# Reading a Helical Groove: A Minibinder Against a DUF3848 Domain

The target is a DUF3848 domain-containing protein from Bacillota, and the site is built entirely from helices. Its surface poses a mixed chemical problem. L39, P43, V46, F47, A50 and I53 offer a greasy strip, with the aromatic rings of Y31 and Y57 toward one end. Charged K35, D44 and D58 sit among them. A binder must cover the strip with well-sized nonpolar side chains without burying charge that has no partner.

Target sequence: MSLFCLKRRMKIKNSKEQLKQKLDEKISKEYEDYKEEILKKGPDEVFREAYKISALYDIAEYIYQTSFSVPEMHLFLKETCLLESLYQEWLEIDDSRMEEIGNMVNEYKDYLKKTEKLIWRNER

The starting design is a 65-residue minibinder that meets this site with two helices.

Starting design: MREEIAEMYERLLKRYEGNPEYEYVAAVLRMSYDQFLKNPDASDDEIIRNFKIVLKVVMFLLGDR

Computed backbone of the complex, before any changes:
Amino acid sequence: MSLFCLKRRMKIKNSKEQLKQKLDEKISKEYEDYKEEILKKGPDEVFREAYKISALYDIAEYIYQTSFSVPEMHLFLKETCLLESLYQEWLEIDDSRMEEIGNMVNEYKDYLKKTEKLIWRNER
Amino acid sequence: MREEIAEMYERLLKRYEGNPEYEYVAAVLRMSYDQFLKNPDASDDEIIRNFKIVLKVVMFLLGDR
């Protein structure tokens, strides 16, 4: 394997890893922003939102543990409030388990693909 | 099952109640205990599910303190 082929391999690997790092940082920042907001409201509000806190934790853990394609990560990175959008999809599922989290994320991914196609068509 | 979860709540409350450093943790634990374990209409499944939820809330709160 030539030195040029090795350098190209390393560059592609780093780019995908860099996108995944950005996605994880986006999710972590959105979770921490939510935490800062809820902590200002007092312990009664924290208790009232206990279900959401638990669900956002599970969604974030799924994202951290999952490898996405480069196009999929670009779609997610364009979302202003990705974690909140995934939570709204979560609410449409009867049971919040790790396997069903995967199905929910895939369904929202498909929704984003449809929405991008509509936006791209209109921009022409 | 109810008794085992009640013991876990009581251990957590003993650890955190009365310590101002852990005000939110203690408050959430007390509200969850009062709402689910003191409620005779709560099913065992509801109690188990809400105990798992409250533990994640406690971890959420402790990670920021």

From binder helix 2, Y24, A27, V28, M31 and Q35 face target residues from L39 to F47. From helix 3, I53, K56, V57, F60 and L61 cover the rest, and K56 forms a salt bridge with target D58. Every pose and ranking below is a prediction model's opinion of the interface; none was measured in a laboratory.

## V54I

Binder V54, on helix 3, made no steady contact with the target. The substitution adds one methylene group to a side chain that stays nonpolar.

The variant ranked higher and became the reference. I54 now packed against target F47, and the likely reason is that the longer side chain adds nonpolar contact there.

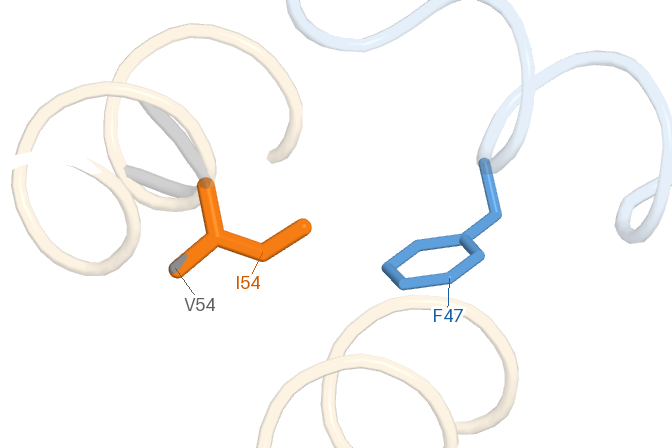
Close-up of V54I, with the old binder laid onto the new pose: old side chain gray, new one orange, target F47 blue. The close-ups each come from a single predicted structure, whose polar contacts are dashed; the description keeps to bonds found in a majority of the models.

## Y24W

Binder Y24, on helix 2, hydrogen-bonded through its side chain to the backbone of target L39 and packed on L39, G42, P43 and V46. Tryptophan is larger and still aromatic.

The ranking hardly moved, so the substitution is predicted to be harmless, and the reference stayed. W24 kept all four packing contacts but lost the hydrogen bond. The pose shifted: binder K56 gained a hydrogen bond to target S54, while V28 lost its contact with F47. These gains and losses may roughly cancel.

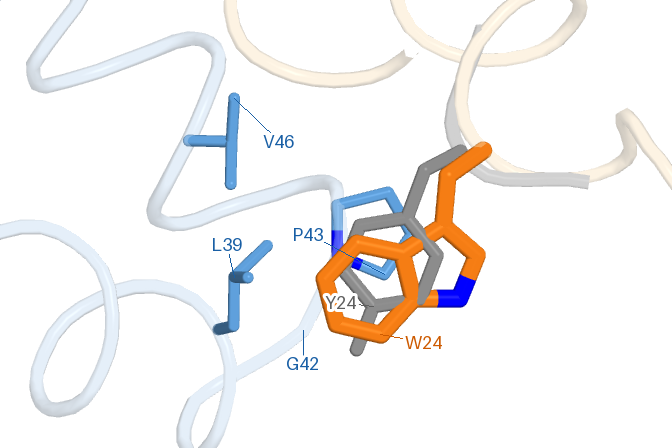
Close-up of Y24W beside target residues L39, G42, P43 and V46.

## S32A

Binder S32, on helix 2, rested against target F47. Alanine removes its hydroxyl group.

No clear change in rank followed, and the reference was kept. A32 had only marginal contact with F47, in a slightly shifted pose. The serine hydroxyl had no hydrogen bond to the target, which may be why its loss is predicted to cost little.

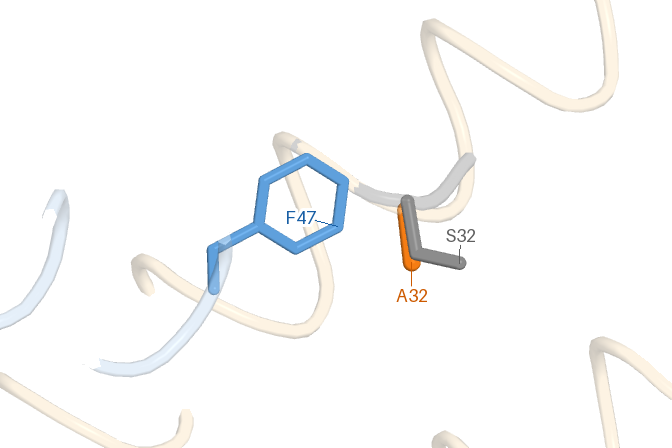
Close-up of S32A beside target F47.

## D64R

Binder D64 lies in the loop after helix 3 and had no steady target contact. This substitution reverses its charge.

The variant ranked level with the reference, which stayed in place. R64 found no steady partner either, although the pose shifted. A charge change outside the contact surface is, by inference, of little consequence here.

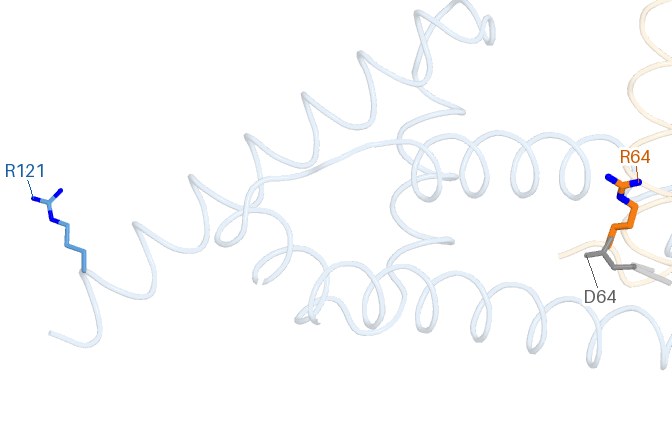
Close-up of D64R, with target R121 drawn.

## L12T/R15V

Both residues sit on binder helix 1, at the margin of the interface. L12 grazed target I119, and R15 grazed target E123.

The pair ranked lower, and the reference did not change. Neither T12 nor V15 kept a steady contact. Elsewhere, binder Y24 hydrogen-bonded to the backbone of target G42, and V28 reached P43. Losing the edge contacts, including a possible charge attraction between R15 and E123, may have mattered, but the two substitutions cannot be separated.

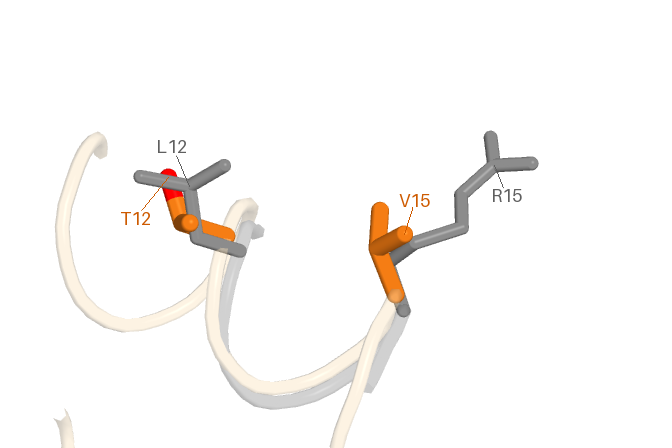
Close-up of L12T and R15V, with the old binder laid onto the new pose and no target residue near enough to be drawn.

## R15Y/V28M/R49I

Three binder helices changed at once. R15 grazed target E123, V28 packed on V46 and F47, and R49, on helix 3, had no steady contact.

The variant ranked much lower, so the reference stood. Yet contacts were gained: Y15 brushed L118, I119 and N122, M28 packed on P43, V46 and F47, and I49 packed on M104. Binder Y24 now hydrogen-bonded to the backbone of K41 but no longer packed on L39. The contact list does not explain so large a drop, nor does it show which substitution caused it.

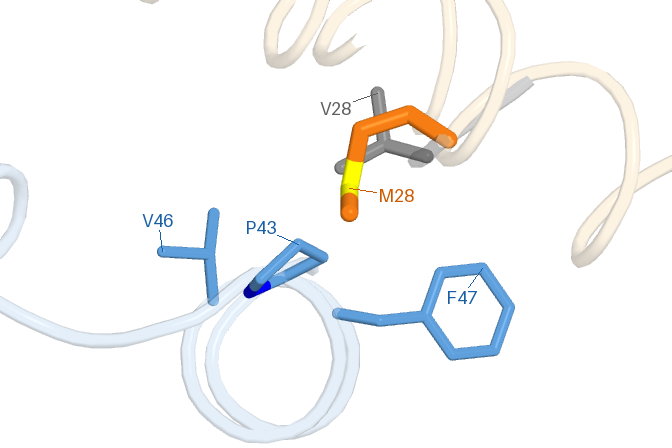
Close-up of V28M beside target residues P43, V46 and F47.

## V28F

Here binder V28 changed alone. In the reference it packed on target V46 and F47; phenylalanine is also nonpolar, but much bulkier.

This variant ranked far lower and is predicted to be harmful. The reference was retained. The model could not settle on a pose it trusted, so there are no new contacts to interpret. Since hydrophobic character was preserved, size is the likelier problem.

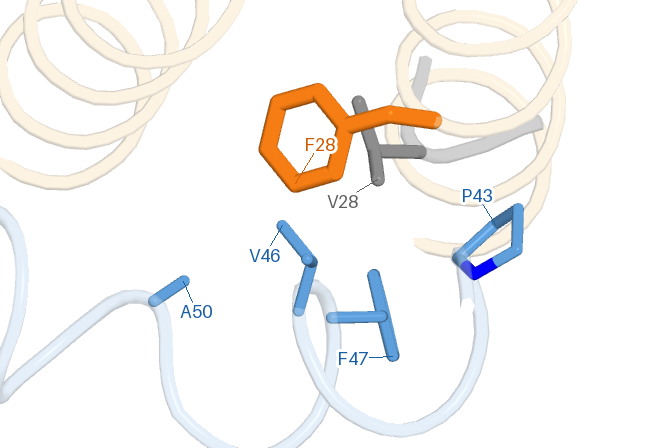
Close-up of V28F beside target residues P43, V46, F47 and A50.

## Y24W/F60I/R65L

Binder Y24 made the contacts described above. F60, on helix 3, packed on target Y31, Y34, K35, I38 and I53, and its backbone hydrogen-bonded to K35. R65, in the final loop, touched nothing steadily.

The combination ranked higher and became the new reference. W24 now only grazed P43, while I60 packed on Y31, I53 and Y57, and L65 packed on Y57. Binder V28 exchanged F47 for P43, K56 gained a hydrogen bond to S54, and L61 reached K35, though I53 lost S54. Y24W alone had made little difference, so the gain probably depends on F60I, R65L or the combination. Nonpolar contact with the Y57 ring is one plausible contributor.

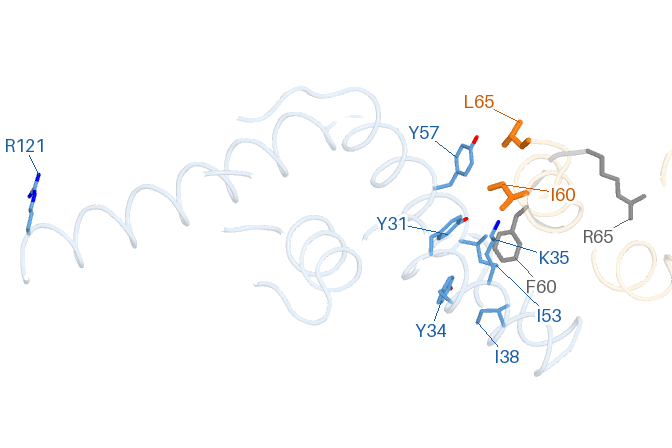
Close-up of F60I and R65L beside target residues Y31, Y34, K35, I38, I53, Y57 and R121.

## V28I/I53D

Binder V28 packed on target P43 and V46, and binder I53, on helix 3, packed on A50 and Y51. One substitution slightly enlarges a nonpolar side chain; the other introduces a negative charge.

The variant ranked far lower, leaving the reference unchanged. I28 kept only V46, and D53 had no steady contact. A charged side chain suits the nonpolar surface of A50 poorly, which makes I53D a reasonable suspect, but V28I was not tested alone.

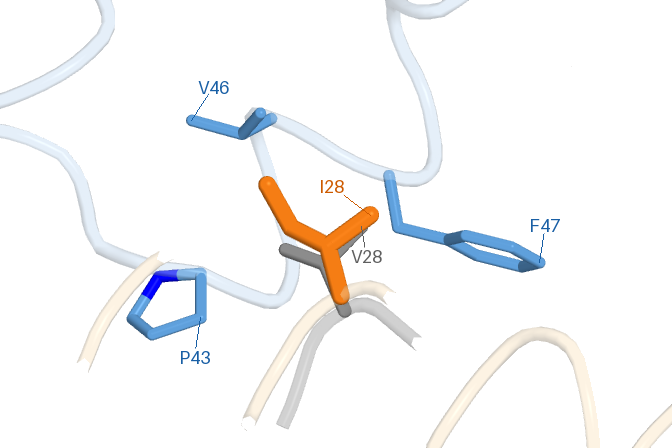
Close-up of V28I beside target residues P43, V46 and F47.

## Q35D/I60P

Binder Q35, near the end of helix 2, packed on target F47. I60 packed on Y31, I53 and Y57.

This pair ranked far lower, and the reference remained. No trustworthy pose emerged. Proline tends to disrupt a helix and aspartate adds charge near an aromatic ring; either could contribute, and the result does not divide the blame.

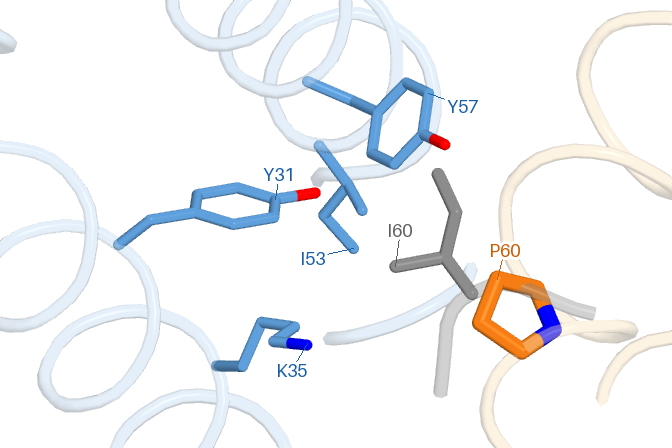
Close-up of I60P, with the variant laid onto the earlier design's pose, beside target residues Y31, K35, I53 and Y57.

## M31Q/I60F

Binder M31, on helix 2, packed on target P43, D44 and F47. I60 held its contacts with Y31, I53 and Y57.

The variant ranked lower, without displacing the reference. Q31 hydrogen-bonded to D44 and kept F47 but lost P43. F60 packed on Y31, K35 and I53, and its backbone again hydrogen-bonded to K35. Binder W24 regained G42, P43 and V46, while V28 lost P43 and L61 lost K35 and L39. The added hydrogen bonds evidently did not compensate; reduced nonpolar contact is a likely reason.

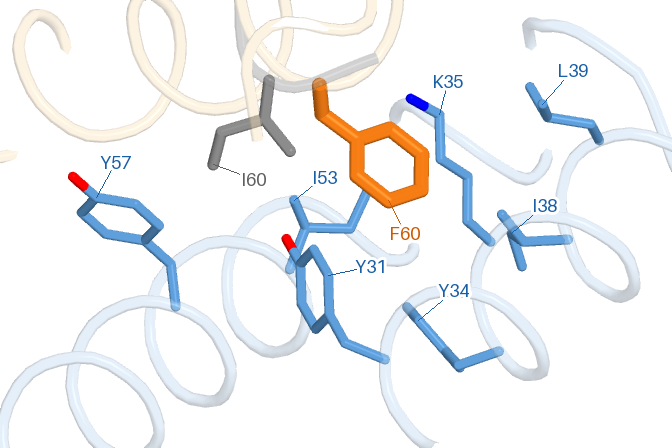
Close-up of I60F beside target residues Y31, Y34, K35, I38, L39, I53 and Y57.

## S32G

Binder S32 still packed on target F47. Glycine removes the side chain altogether, in the middle of helix 2.

The variant ranked far lower and is predicted to be harmful; the reference held. G32 barely met F47. W24 gained G42, P43 and V46, but V28 lost P43, K56 lost its hydrogen bond to S54, and I60 lost Y31. Alanine had weakened the F47 contact just as much without a clear penalty, so glycine's greater flexibility within a helix is the likelier cause.

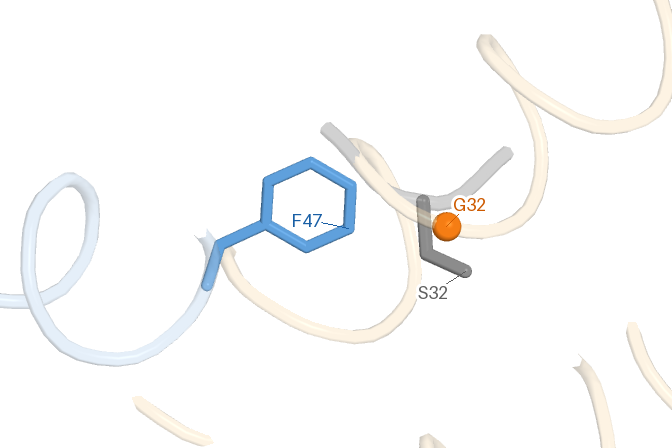
Close-up of S32G beside target F47.

## M31Y/S32I/I53V

All three binder residues touched the target: M31 packed on P43, D44 and F47, S32 on F47, and I53 on A50 and Y51.

The variant ranked far lower, and the reference was unchanged. No confident arrangement was predicted. Two side chains grew next to F47 while one shrank near A50, so a poor fit is plausible, but no single substitution can be held responsible.

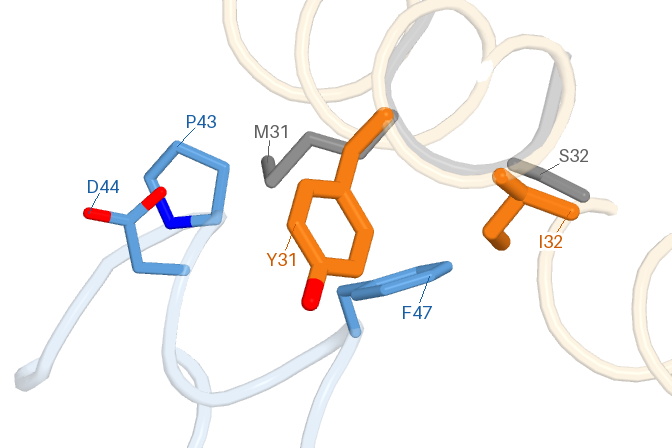
Close-up of M31Y and S32I, with the variant laid onto the earlier design's pose, beside target residues P43, D44 and F47.

## K14A/R15I/I60M

Binder K14 and R15, on helix 1, had no steady target contact in this reference. I60 packed on Y31, I53 and Y57.

The ranking stayed about the same, as did the reference. A14 and I15 remained without contacts, while M60 packed on K35 and I53. W24 gained G42, P43 and V46, but L61 lost K35, L39 and V46. Methionine is flexible and nonpolar, which may help position 60 tolerate it.

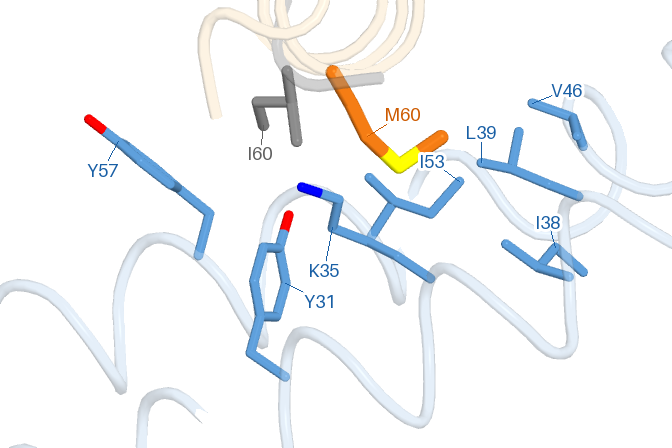
Close-up of I60M beside target residues Y31, K35, I38, L39, V46, I53 and Y57.

## Y22L/L65M

Binder Y22, in the loop before helix 2, had no steady target contact. L65, in the final loop, packed on target Y57.

The pair ranked higher and became the reference. L22 still touched nothing, and M65 kept the Y57 contact. The listed contacts therefore do not account for the gain, and neither substitution can claim it.

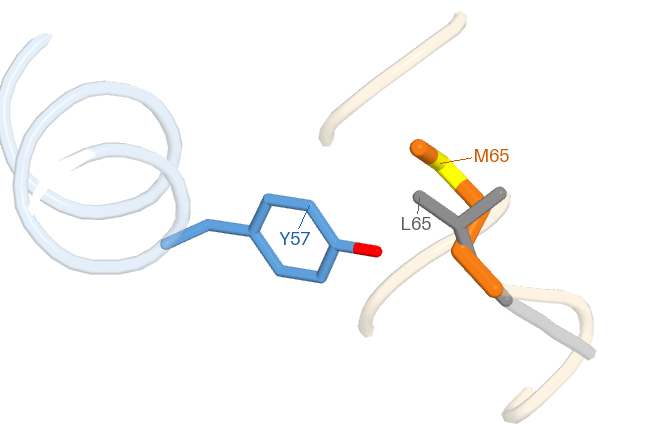
Close-up of L65M beside target Y57.

## L37Q/M59R/I60M

Neither binder L37, on helix 2, nor M59, on helix 3, had a steady target contact. I60 packed on Y31, I53 and Y57.

The variant ranked far lower, so the reference stayed. R59 hydrogen-bonded to Y57, M60 packed on K35 and I53, and W24 gained G42, P43 and V46. L61, however, lost K35 and L39. I60M had been tolerated in an earlier combination, which directs suspicion toward the new polar and charged side chains, though not conclusively.

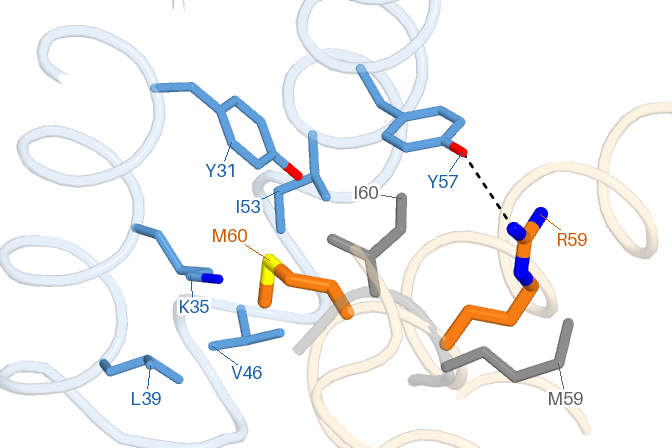
Close-up of M59R and I60M beside target residues Y31, K35, L39, V46, I53 and Y57.

## E10R/M65L

Binder E10, on helix 1, made no steady contact, while M65 packed on target Y57. One substitution reverses a charge; the other exchanges two nonpolar side chains.

The variant ranked level with the reference, which was kept. R10 stayed clear of the target, and L65 preserved the Y57 contact. Similar hydrophobic character probably makes leucine and methionine nearly interchangeable here.

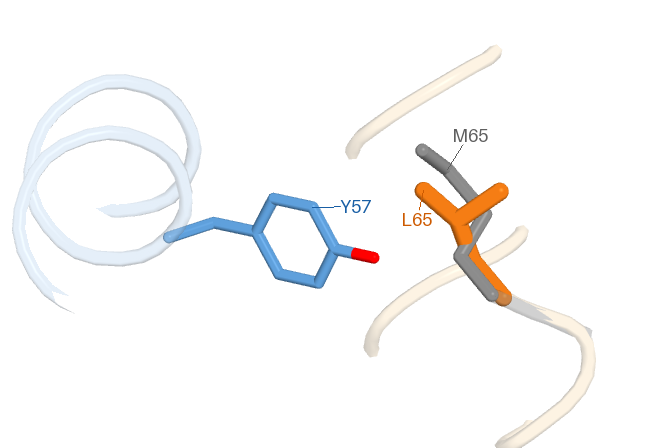
Close-up of M65L beside target Y57.

## V28A/S32G/L61T

Binder V28 packed on target P43 and V46, S32 on F47, and L61, on helix 3, on K35, L39 and V46.

The variant ranked far lower, and the reference was not replaced. No reliable pose was predicted. All three side chains became smaller, and L61T also added polarity, so lost nonpolar contact is a likely factor. S32G had already ranked far lower alone, leaving the shares of V28A and L61T unknown.

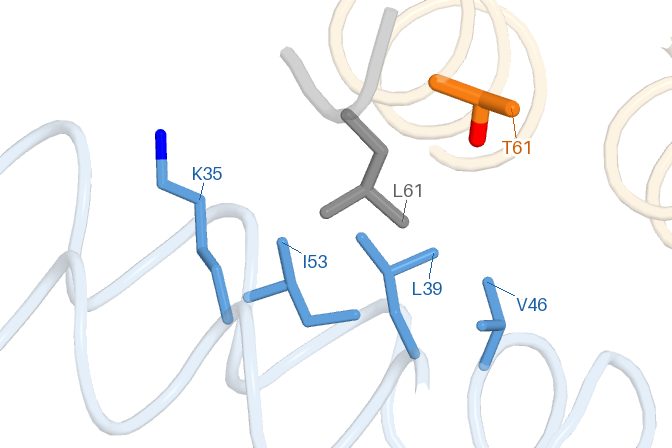
Close-up of L61T, with the variant laid onto the earlier design's pose, beside target residues K35, L39, V46 and I53.

## The best design

The best design is the Y22L/L65M variant. Relative to the start it carries Y22L, Y24W, V54I, F60I and R65M, and it ranked far higher, with a confident predicted interface.

Final design: MREEIAEMYERLLKRYEGNPELEWVAAVLRMSYDQFLKNPDASDDEIIRNFKIILKVVMILLGDM

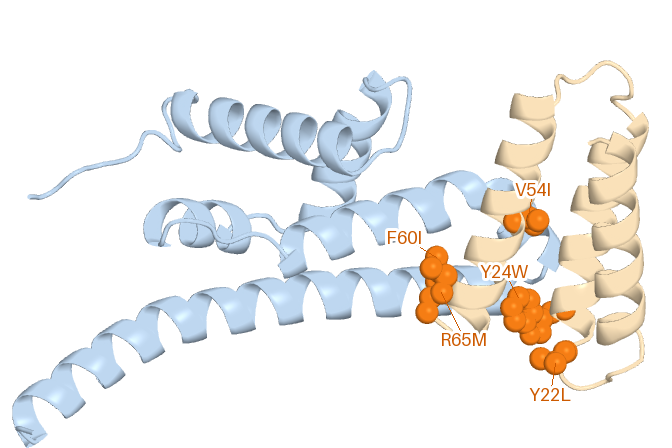
The whole final complex, with the target pale blue, the binder pale orange and side chains that differ from the start shown as orange spheres.

## What this target wants from a binder

The predictions favor two binder helices that present a closely fitted nonpolar surface. On helix 2, A27, V28 and M31 cover P43, V46 and F47, with S32 and Q35 also against F47. Position 28 favors valine: phenylalanine alone was predicted to be harmful, while methionine, isoleucine and alanine failed only in combinations. Position 32 accepts serine or alanine, but glycine is best avoided. Retaining M31 looks prudent, though its replacements were never tested alone.

On helix 3, I53 and V57 suit the nonpolar surface around A50, and L61 covers L39 and V46. Isoleucine at 54 is favored over valine. Position 60 wants a nonpolar side chain: isoleucine belongs to the best design, methionine can be tolerated, and proline is a poor bet. At position 65, leucine or methionine can cover Y57. K56 is worth keeping for its predicted salt bridge with D58 and hydrogen bond to S54.

Tryptophan at 24 is acceptable rather than clearly better than tyrosine. Above all, the predictions advise against oversized side chains at 28, glycine within helix 2, and new charge on the nonpolar face, although the evidence on charge comes from combined substitutions. An extra hydrogen bond is not a reliable substitute for a good nonpolar fit.